Target, dynein light chain roadblock: MLSLFQAEAEYSVEETLKTLQNQEGFQGFIIINKEGIVIRSSLDIESARQYACHVHRLVMKTRSTMQVIEPQSDLTILKVLSKKNEILIAPDKDYLVIIIQDPSD

Starting nanobody, numbered sequentially along the chain: QVQLVESGGGLVQAGDSLRLSCAASGLKVIILGMGWFRQAPGREREFVASIMLILGRTYGTDSVKGRFAISRDNAKNTMYLQMNSLKPEDTAVYYCAASQGGYSGGHFDYWGQGTQVTVSS

Structure prediction before any mutation:
């Protein structure tokens, strides 16, 4: 059984997000809960809600697919690469962390 | 290229503490997870602890419960493993690892060279 050992009571999500926004190639982030509601974002509210809605549905479908193909596995990351950007979608317990960045190459 | 460099290993006695560091450099991709693994001679590599770098959530294996803690310096791209109350069975090569996901013991894409921790009785 994995357990949370060290409390992160003073871990600063805000400072971490500021540092992330300074990385080369960063375009934006959205954090959503498991119901698809935007908790935090660097984007305008309309854009954030569009990402939240569609990414939430994409993750649900991906998990359903994985249940059939690899039932003892869990989704750790979903990457979507297009000509203009790369979208990293990382589940973390009750949240999804969505990062939009320049394509890597 | 991503490079992970561990430091802080050494020879200590049972009951002592050590603090391992992992410095990440050369990042052209965003890393969302970092963690520690260990491998004793003749044994399979095992997960020790990890941290989700955005939300700060930590994960750890039960065998180190109450003794090890993982943390991160937000300003320096450096992750730490504080190891307290060390036991001879903690003797192993400790590897730092990083991933764009996989913080809960999943897949890690990048690996360091390892640092030796030896605990004598």
């Amino acid at each position: 059984m994995l357990s949370l050992f060290q409390a992160e009571a003073e871990y600063s999500v805000e400072e971490t997000l500021k540092t992330l926004q300074n990385q080369e190639g960063f375009q934006g982030f959205i954090i959503i809960n498991k119901e698809g509601i935007v908790i935090r974002s660097s984007l305008d509210i309309e854009s954030a809600r569009q990402y939240a809605c569609h990414v939430h549905r994409l993750v649900m479908k991906t998990r359903s697919t994985m249940q059939v193909i690899e039932p003892q596995s869990d989704l750790t990351i979903l990457k979507v690469l297009s000509k203009k950007n790369e979208i990293l979608i990382a589940p973390d317990k009750d949240y999804l962390v969505i990062i939009i960045q320049d394509p890597s190459d | 290229q991503v490079q992970l460099v561990e430091s802080g290993g050494g020879l200590v006695q049972a009951g002592d503490s050590l603090r391992l560091s992992c410095a990440a450099s050369g990042l052209k991709v965003i890393i969302l997870g970092m963690g520690w693994f260990r491998q004793a001679p003749g044994r399979e590599r095992e997960f020790v602890a990890s941290i989700m770098l955005i939300l700060g959530r930590t994960y750890g294996t039960d065998s180190v419960k109450g003794r090890f803690a993982i943390s991160r310096d937000n300003a320096k791209n450096t992750m730490y493993l504080q190891m307290n109350s060390l036991k001879p069975e903690d003797t192993a090569v400790y590897y730092c690892a990083a991933s764009q996901g996989g913080y809960s013991g999943g897949h890690f894409d990048y690996w360091g060279q390892g640092t030796q921790v030896t605990v004598s009785s």

All structures and binding outcomes were computed by a predictive model, not measured.

## Candidate 1

The substitutions were L32→F/R57→F/T58→V/Y103→V. In CDR1, L32 had contacted target I99, and in CDR3, Y103 had contacted target D92. In CDR2, R57 had formed a salt bridge with target D92, and T58 a hydrogen bond to the target Q6 backbone.

The candidate was predicted to bind better and became the incumbent. F32 spread across target I77, L88, A90, V97 and I99, F57 lay against target K93 and Y95, V58 met target F5, and the V103 backbone bonded to target D92. Broader nonpolar contact probably outweighed the lost salt bridge, though no substitution could be credited alone.

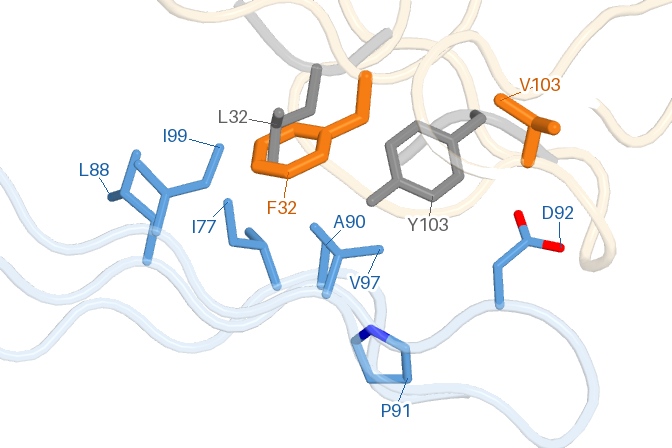
L32→F and Y103→V near target I77, L88, D92 and I99, with old side chains gray, new ones orange and target residues blue. Each close-up shows one of several predicted models, with close polar atoms joined by dashes; only those that persist from model to model count as bonds in the text.

## Candidate 2

V29→G removed a CDR1 side chain that had no steady target contact. The candidate ranked about the same and was not kept. G29 also made no steady contact, suggesting that this side chain mattered little.

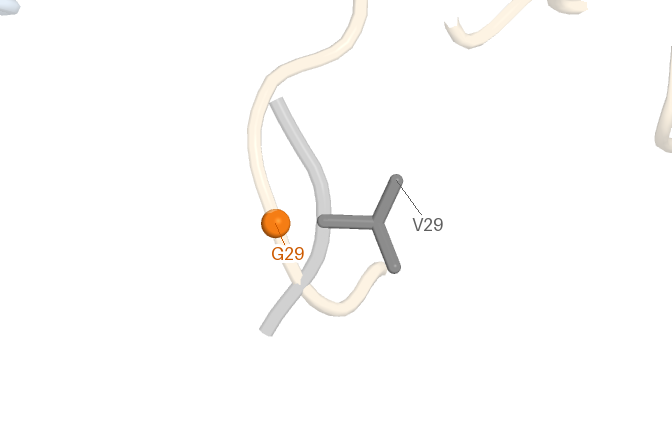
V29→G, with no target residue near enough to show.

## Candidate 3

G102→D altered a CDR3 glycine whose backbone was hydrogen-bonded to that of target T76. It was expected to hurt binding. D102 kept the bond and added packing against T76, but binder V103 and S104 lost their backbone bonds to target D92. A side chain may have disturbed the loop, or its charge may have been unwelcome near D92.

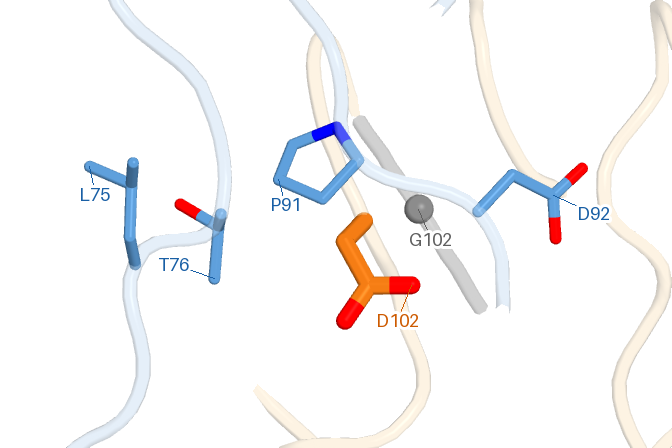
G102→D beside target T76, P91 and D92.

## Candidate 4

G101→Y enlarged a CDR3 residue that had only grazed target T76, I77 and A90. Predicted binding was far worse. Y101 contacted target I77, but the bonds from binder Q100 to target K79 and from binder G102 to target T76 disappeared. The ring probably pushed the loop out of a close fit.

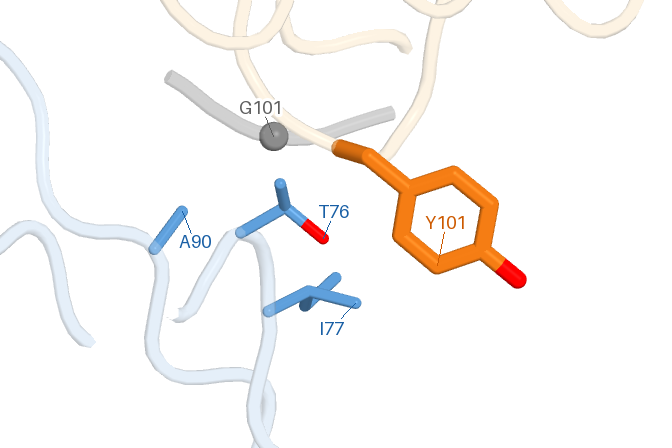
G101→Y beside target T76, I77 and A90.

## Candidate 5

G102→P replaced the glycine bonded to the target T76 backbone. This candidate ranked far worse. P102 rested against target T76, P91 and D92, but the backbone bond was gone, as was that from binder S104 to target D92. Proline lacks an amide hydrogen and restricts the backbone, which may explain why it fared worse than aspartate.

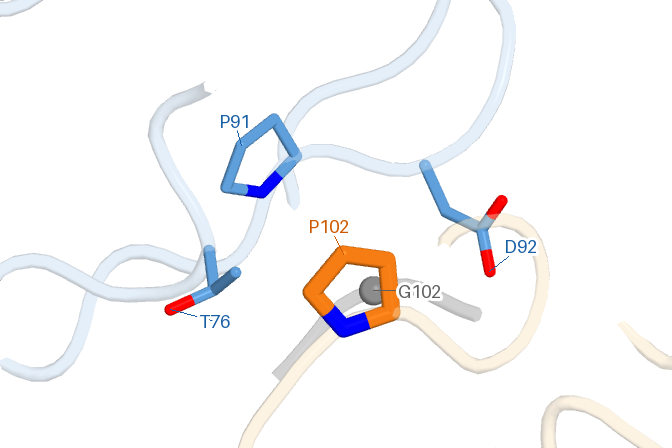
G102→P with target T76, P91 and D92.

## Candidate 6

F57→L/G102→D/S104→Y changed the CDR2 ring lying on target K93 and Y95, along with CDR3 residues whose backbones bonded to target T76 and D92. The combination was predicted to bind far worse and had no reliable placement on the target. G102→D had been unfavorable alone, but the share of the others was unknown.

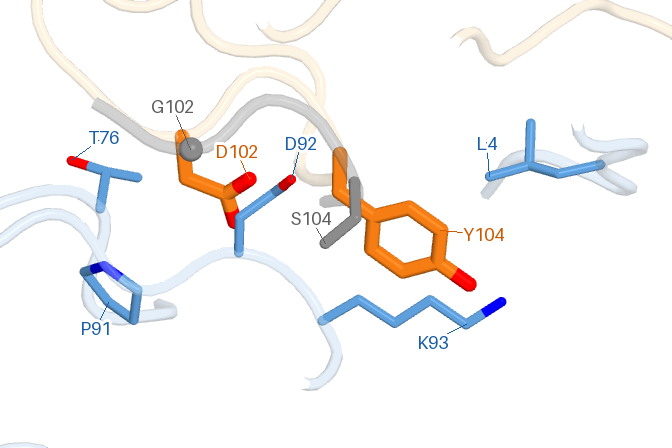
G102→D and S104→Y near target L4, T76, D92 and K93.

## Candidate 7

Q100→F replaced the CDR3 glutamine hydrogen-bonded to target K79. It ranked worse than the incumbent. F100 only brushed target I77, so a polar interaction was apparently surrendered for little packing in return.

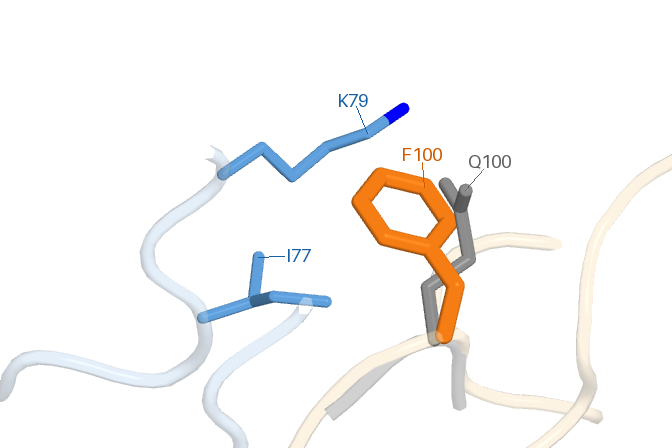
Q100→F with target I77 and K79.

## Candidate 8

The substitutions were I30→R/F32→W/Y59→V/S104→I. I30 and F32 had covered the hydrophobic patch around target L88 and I99. Y59 in CDR2 had contacted target L2 and K93, and both it and the S104 backbone had bonded to target D92.

The set was expected to hurt greatly, and the model could not place the binder with confidence. Added charge and bulk on the nonpolar patch were plausible causes, but neither was isolated.

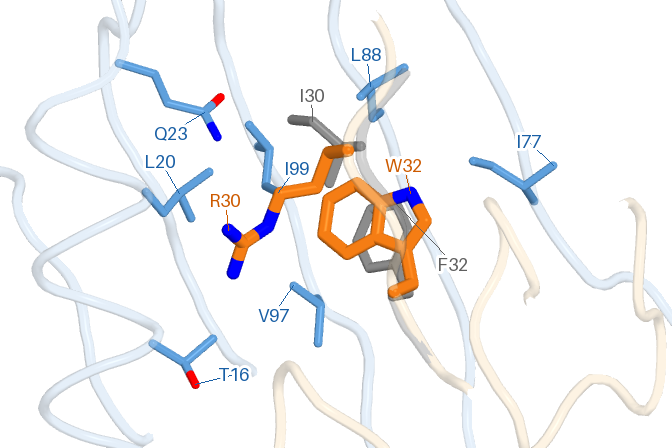
F32→W and I30→R laid onto the earlier design's pose, near target L20, I77, L88 and I99.

## Candidate 9

I30→V shortened the CDR1 side chain contacting target L88 and I99. Predicted binding was essentially unchanged, and the incumbent stayed. V30 retained only L88, so reaching I99, which binder F32 also covered, seemed dispensable.

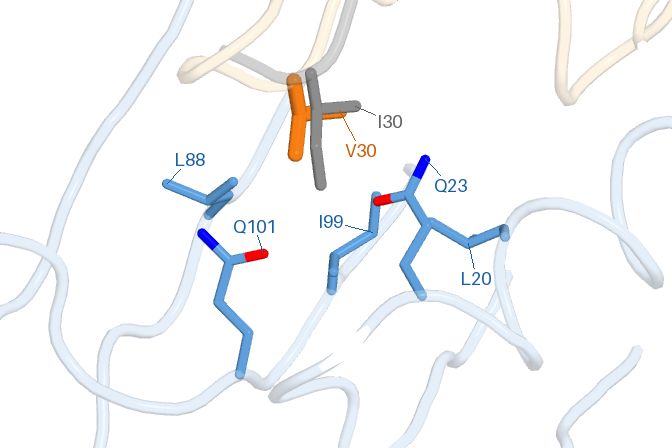
I30→V near target L20, L88 and I99.

## Candidate 10

L53→I/L55→M/G56→Q altered CDR2. The L53 backbone had bonded to target Y11, L55 had contacted target I31, Y95 and V97, and G56 had skimmed target Y11 and V13.

The candidate was predicted to bind worse. I53 kept its bond, M55 traded target V97 for D92, and Q56 bonded to the backbone of target Y11 and S12. Meanwhile, CDR3 lost backbone bonds to target D92. The new contacts may have come at the expense of overall fit.

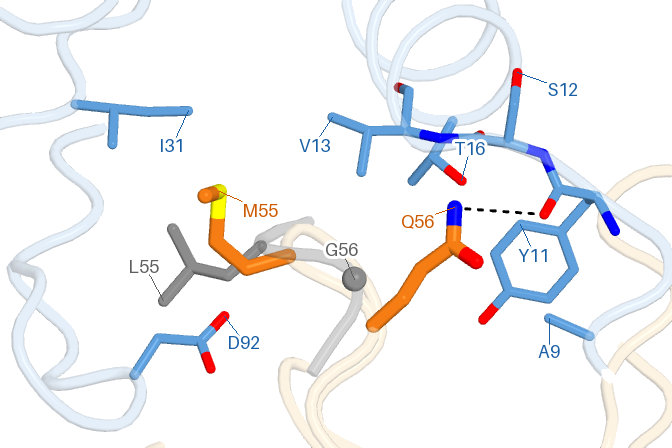
L55→M and G56→Q near target Y11, S12, I31 and D92.

## Candidate 11

M52→S replaced a CDR2 methionine that had rested against target D92. The substitution was expected to help, and this candidate became the incumbent. S52 hydrogen-bonded to D92, and binder L55 and F57 now packed against it too, although binder V103 and S104 lost their bonds to it. A small hydroxyl side chain probably suited the carboxylate better than a long nonpolar one.

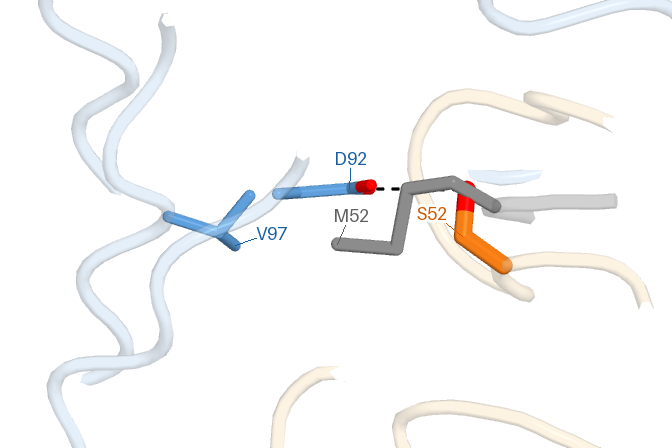
M52→S with target D92 and V97.

## Candidate 12

G56→I added a branched side chain to a CDR2 position then lacking steady target contact. It ranked worse. I56 packed against target Y11, S12 and V13, so the new contacts did not explain the decline. The loop may have needed glycine's backbone freedom, consistent with the earlier result for the set containing Q56.

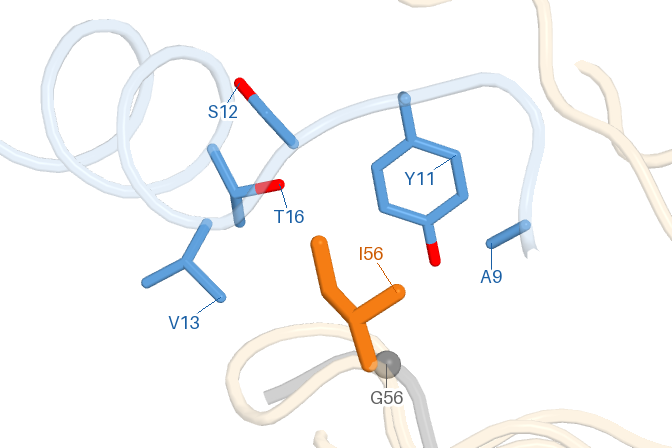
G56→I beside target Y11, S12 and V13.

## Candidate 13

F32→Y/F57→W/Y59→W enlarged three aromatic residues. F32 had covered the patch around target L88, F57 had contacted target D92, K93 and Y95, and Y59 had lightly touched target D92 and K93.

Binding was predicted to be far worse. Y32 bonded to the target L88 backbone but lost target I77, W57 lost target D92, and W59 contacted target L2. Crowding, or a hydroxyl buried in the nonpolar patch, may have contributed, though these modest contact changes did not account for so large a drop.

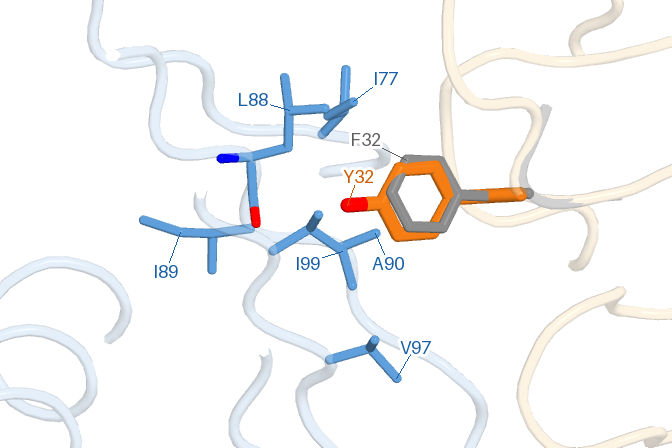
F32→Y among target I77, L88, A90, V97 and I99.

## Candidate 14

The substitutions were K28→T/L53→V/F108→Y. Neither K28 in CDR1 nor F108 in CDR3 had steadily contacted the target, and L53 in CDR2 had only grazed target T16.

The candidate ranked better and became the incumbent. T28 and Y108 still made no steady contact. The V53 backbone and framework N74 bonded to target Y11, and binder Y59 gained contact with target S3. CDR2 may have settled more favorably, but the substitutions were not tested separately.

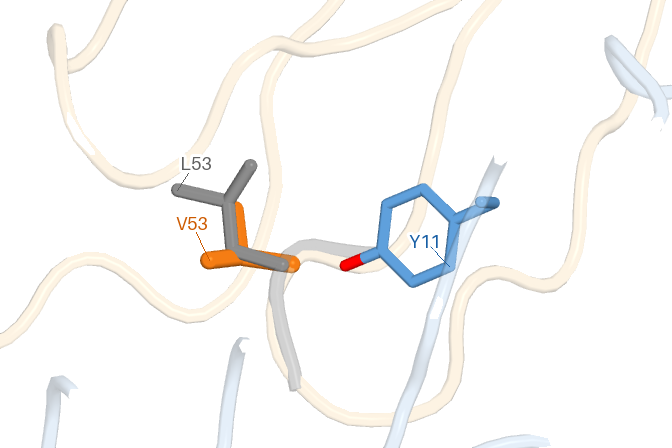
L53→V beside target Y11.

## Candidate 15

S104→T added a methyl group to a CDR3 residue that by then only brushed target L2 and D74. It was expected neither to help nor to hurt and was not kept. T104 remained marginally in contact with D74, consistent with a peripheral position.

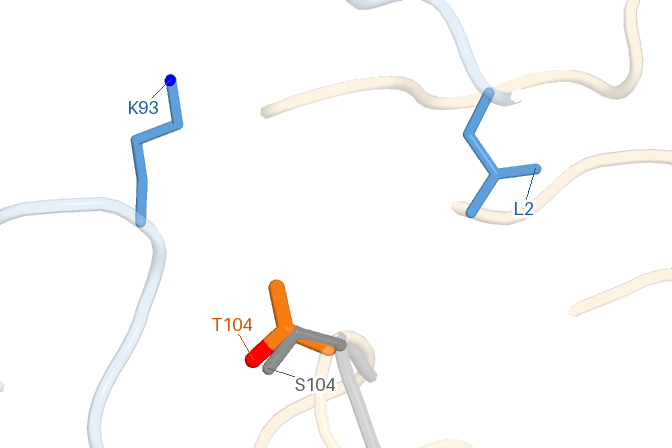
S104→T near target L2 and K93.

## Candidate 16

F57→S removed the CDR2 ring contacting target D92, K93 and Y95. The candidate was predicted to bind worse. S57 bonded to D92 and still touched K93, but lost Y95, while neighboring V58 lost its backbone bond to target F5. The ring's packing was probably worth more than another polar contact with D92.

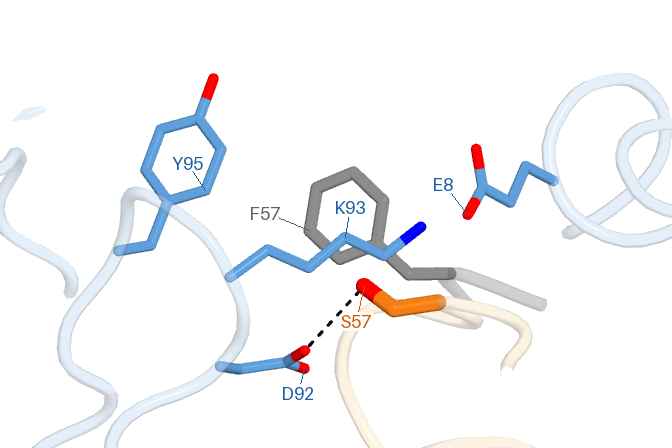
F57→S with target D92, K93 and Y95.

## Candidate 17

F32→W/L55→F/F57→E changed three well-packed residues. F32 had covered the patch around target L88, L55 had contacted target I31, D92, Y95 and V97, and F57 had lain on target D92, K93 and Y95.

The candidate ranked far worse and yielded no dependable binding geometry. Larger rings may have overfilled the hydrophobic surface, and E57 may have repelled target D92, but these effects could not be separated.

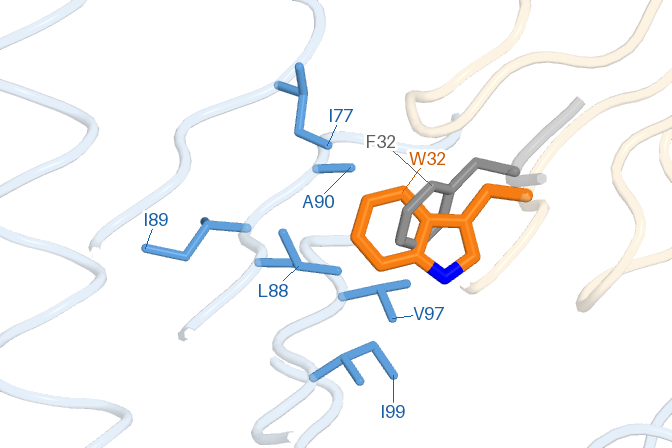
F32→W near target I77, L88, V97 and I99.

## Candidate 18

S52→F/V53→H/V58→F/Y59→N altered CDR2. S52 had bonded to target D92 and the V53 backbone to target Y11. V58 had paired with the target F5 backbone, and Y59 had lain along target L2, S3 and L4.

These changes were expected to hurt severely. The binder shifted, F52 merely grazed target V97, and the other new residues made no steady contact. Framework G60 also lost its backbone bond to target S3. The combination apparently undid both the D92 interaction and the pairing with the target's N-terminal strand.

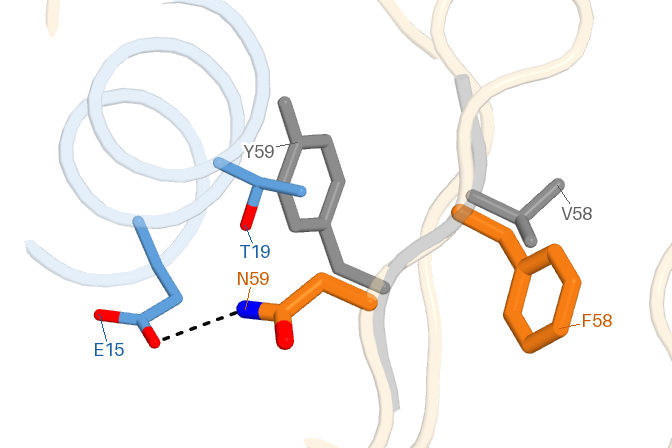
V58→F and Y59→N, with the old binder laid onto the new pose, near target E15 and T19.

## Candidate 19

V53→Q/L55→M/G56→W/Y59→I also lay in CDR2. The V53 backbone had bonded to target Y11, L55 had contacted target I31, D92, Y95 and V97, G56 had skimmed target A7 and Y11, and Y59 had lain along target L2 to L4.

The candidate was predicted to bind far worse, with no credible placement. A bulky W56 was a plausible contributor, given that G56→I had been unfavorable alone.

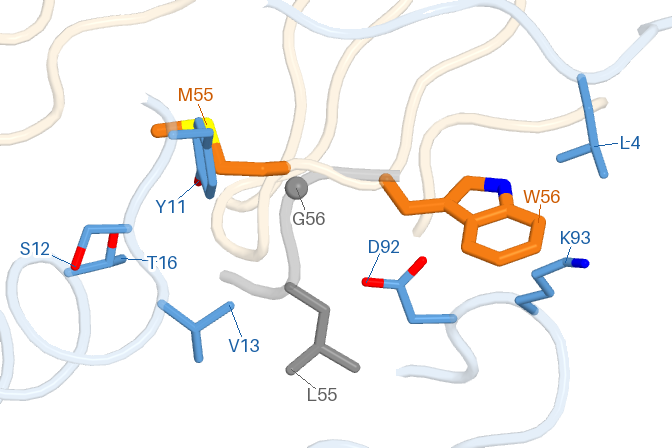
L55→M and G56→W laid onto the earlier design's pose, near target Y11, V13 and D92.

## Final design and interface preferences

Candidate 14 was the best overall, carrying K28→T/L32→F/M52→S/L53→V/R57→F/T58→V/Y103→V/F108→Y. It was predicted to bind far better than the starting nanobody, with a confidently modelled interface.

Final sequence: QVQLVESGGGLVQAGDSLRLSCAASGLTVIIFGMGWFRQAPGREREFVASISVILGFVYGTDSVKGRFAISRDNAKNTMYLQMNSLKPEDTAVYYCAASQGGVSGGHYDYWGQGTQVTVSS

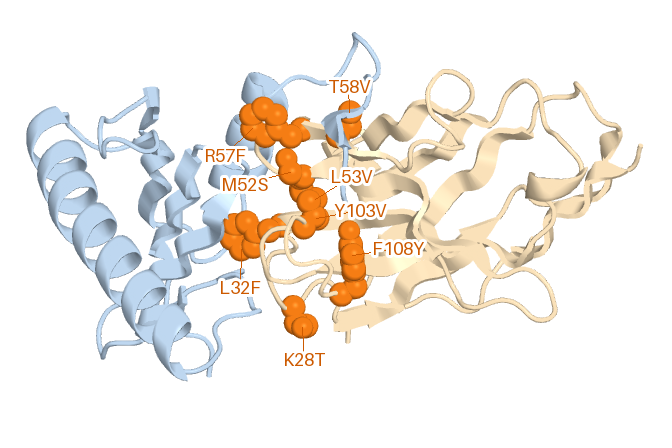
The final complex, with the target pale blue, the binder pale orange and side chains that differ from the start as orange spheres.

The predictions favored nonpolar cover of the target's strands around I77, L88, A90, V97 and I99, supplied by binder F32, isoleucine or valine at binder position 30, and binder L55 reaching toward target I31 and Y95. Around target D92, they favored a small hydrogen-bond donor at binder position 52 and a phenyl ring at 57 against target K93 and Y95. Binder V58, Y59 and G60 lay along the target's N-terminal strand, with backbone bonds to F5 and S3, while the binder V53 backbone held target Y11. In CDR3, the predictions favored polar Q100 opposite target K79 and glycine at 102, bonded to the target T76 backbone.

They argued against replacing binder glycines 56, 101 and 102, even when a new side chain added contacts, and against removing the ring at 57. Larger aromatics at binder positions 32, 55, 57 and 59 also accompanied poor predictions, though only in combinations that left individual effects uncertain.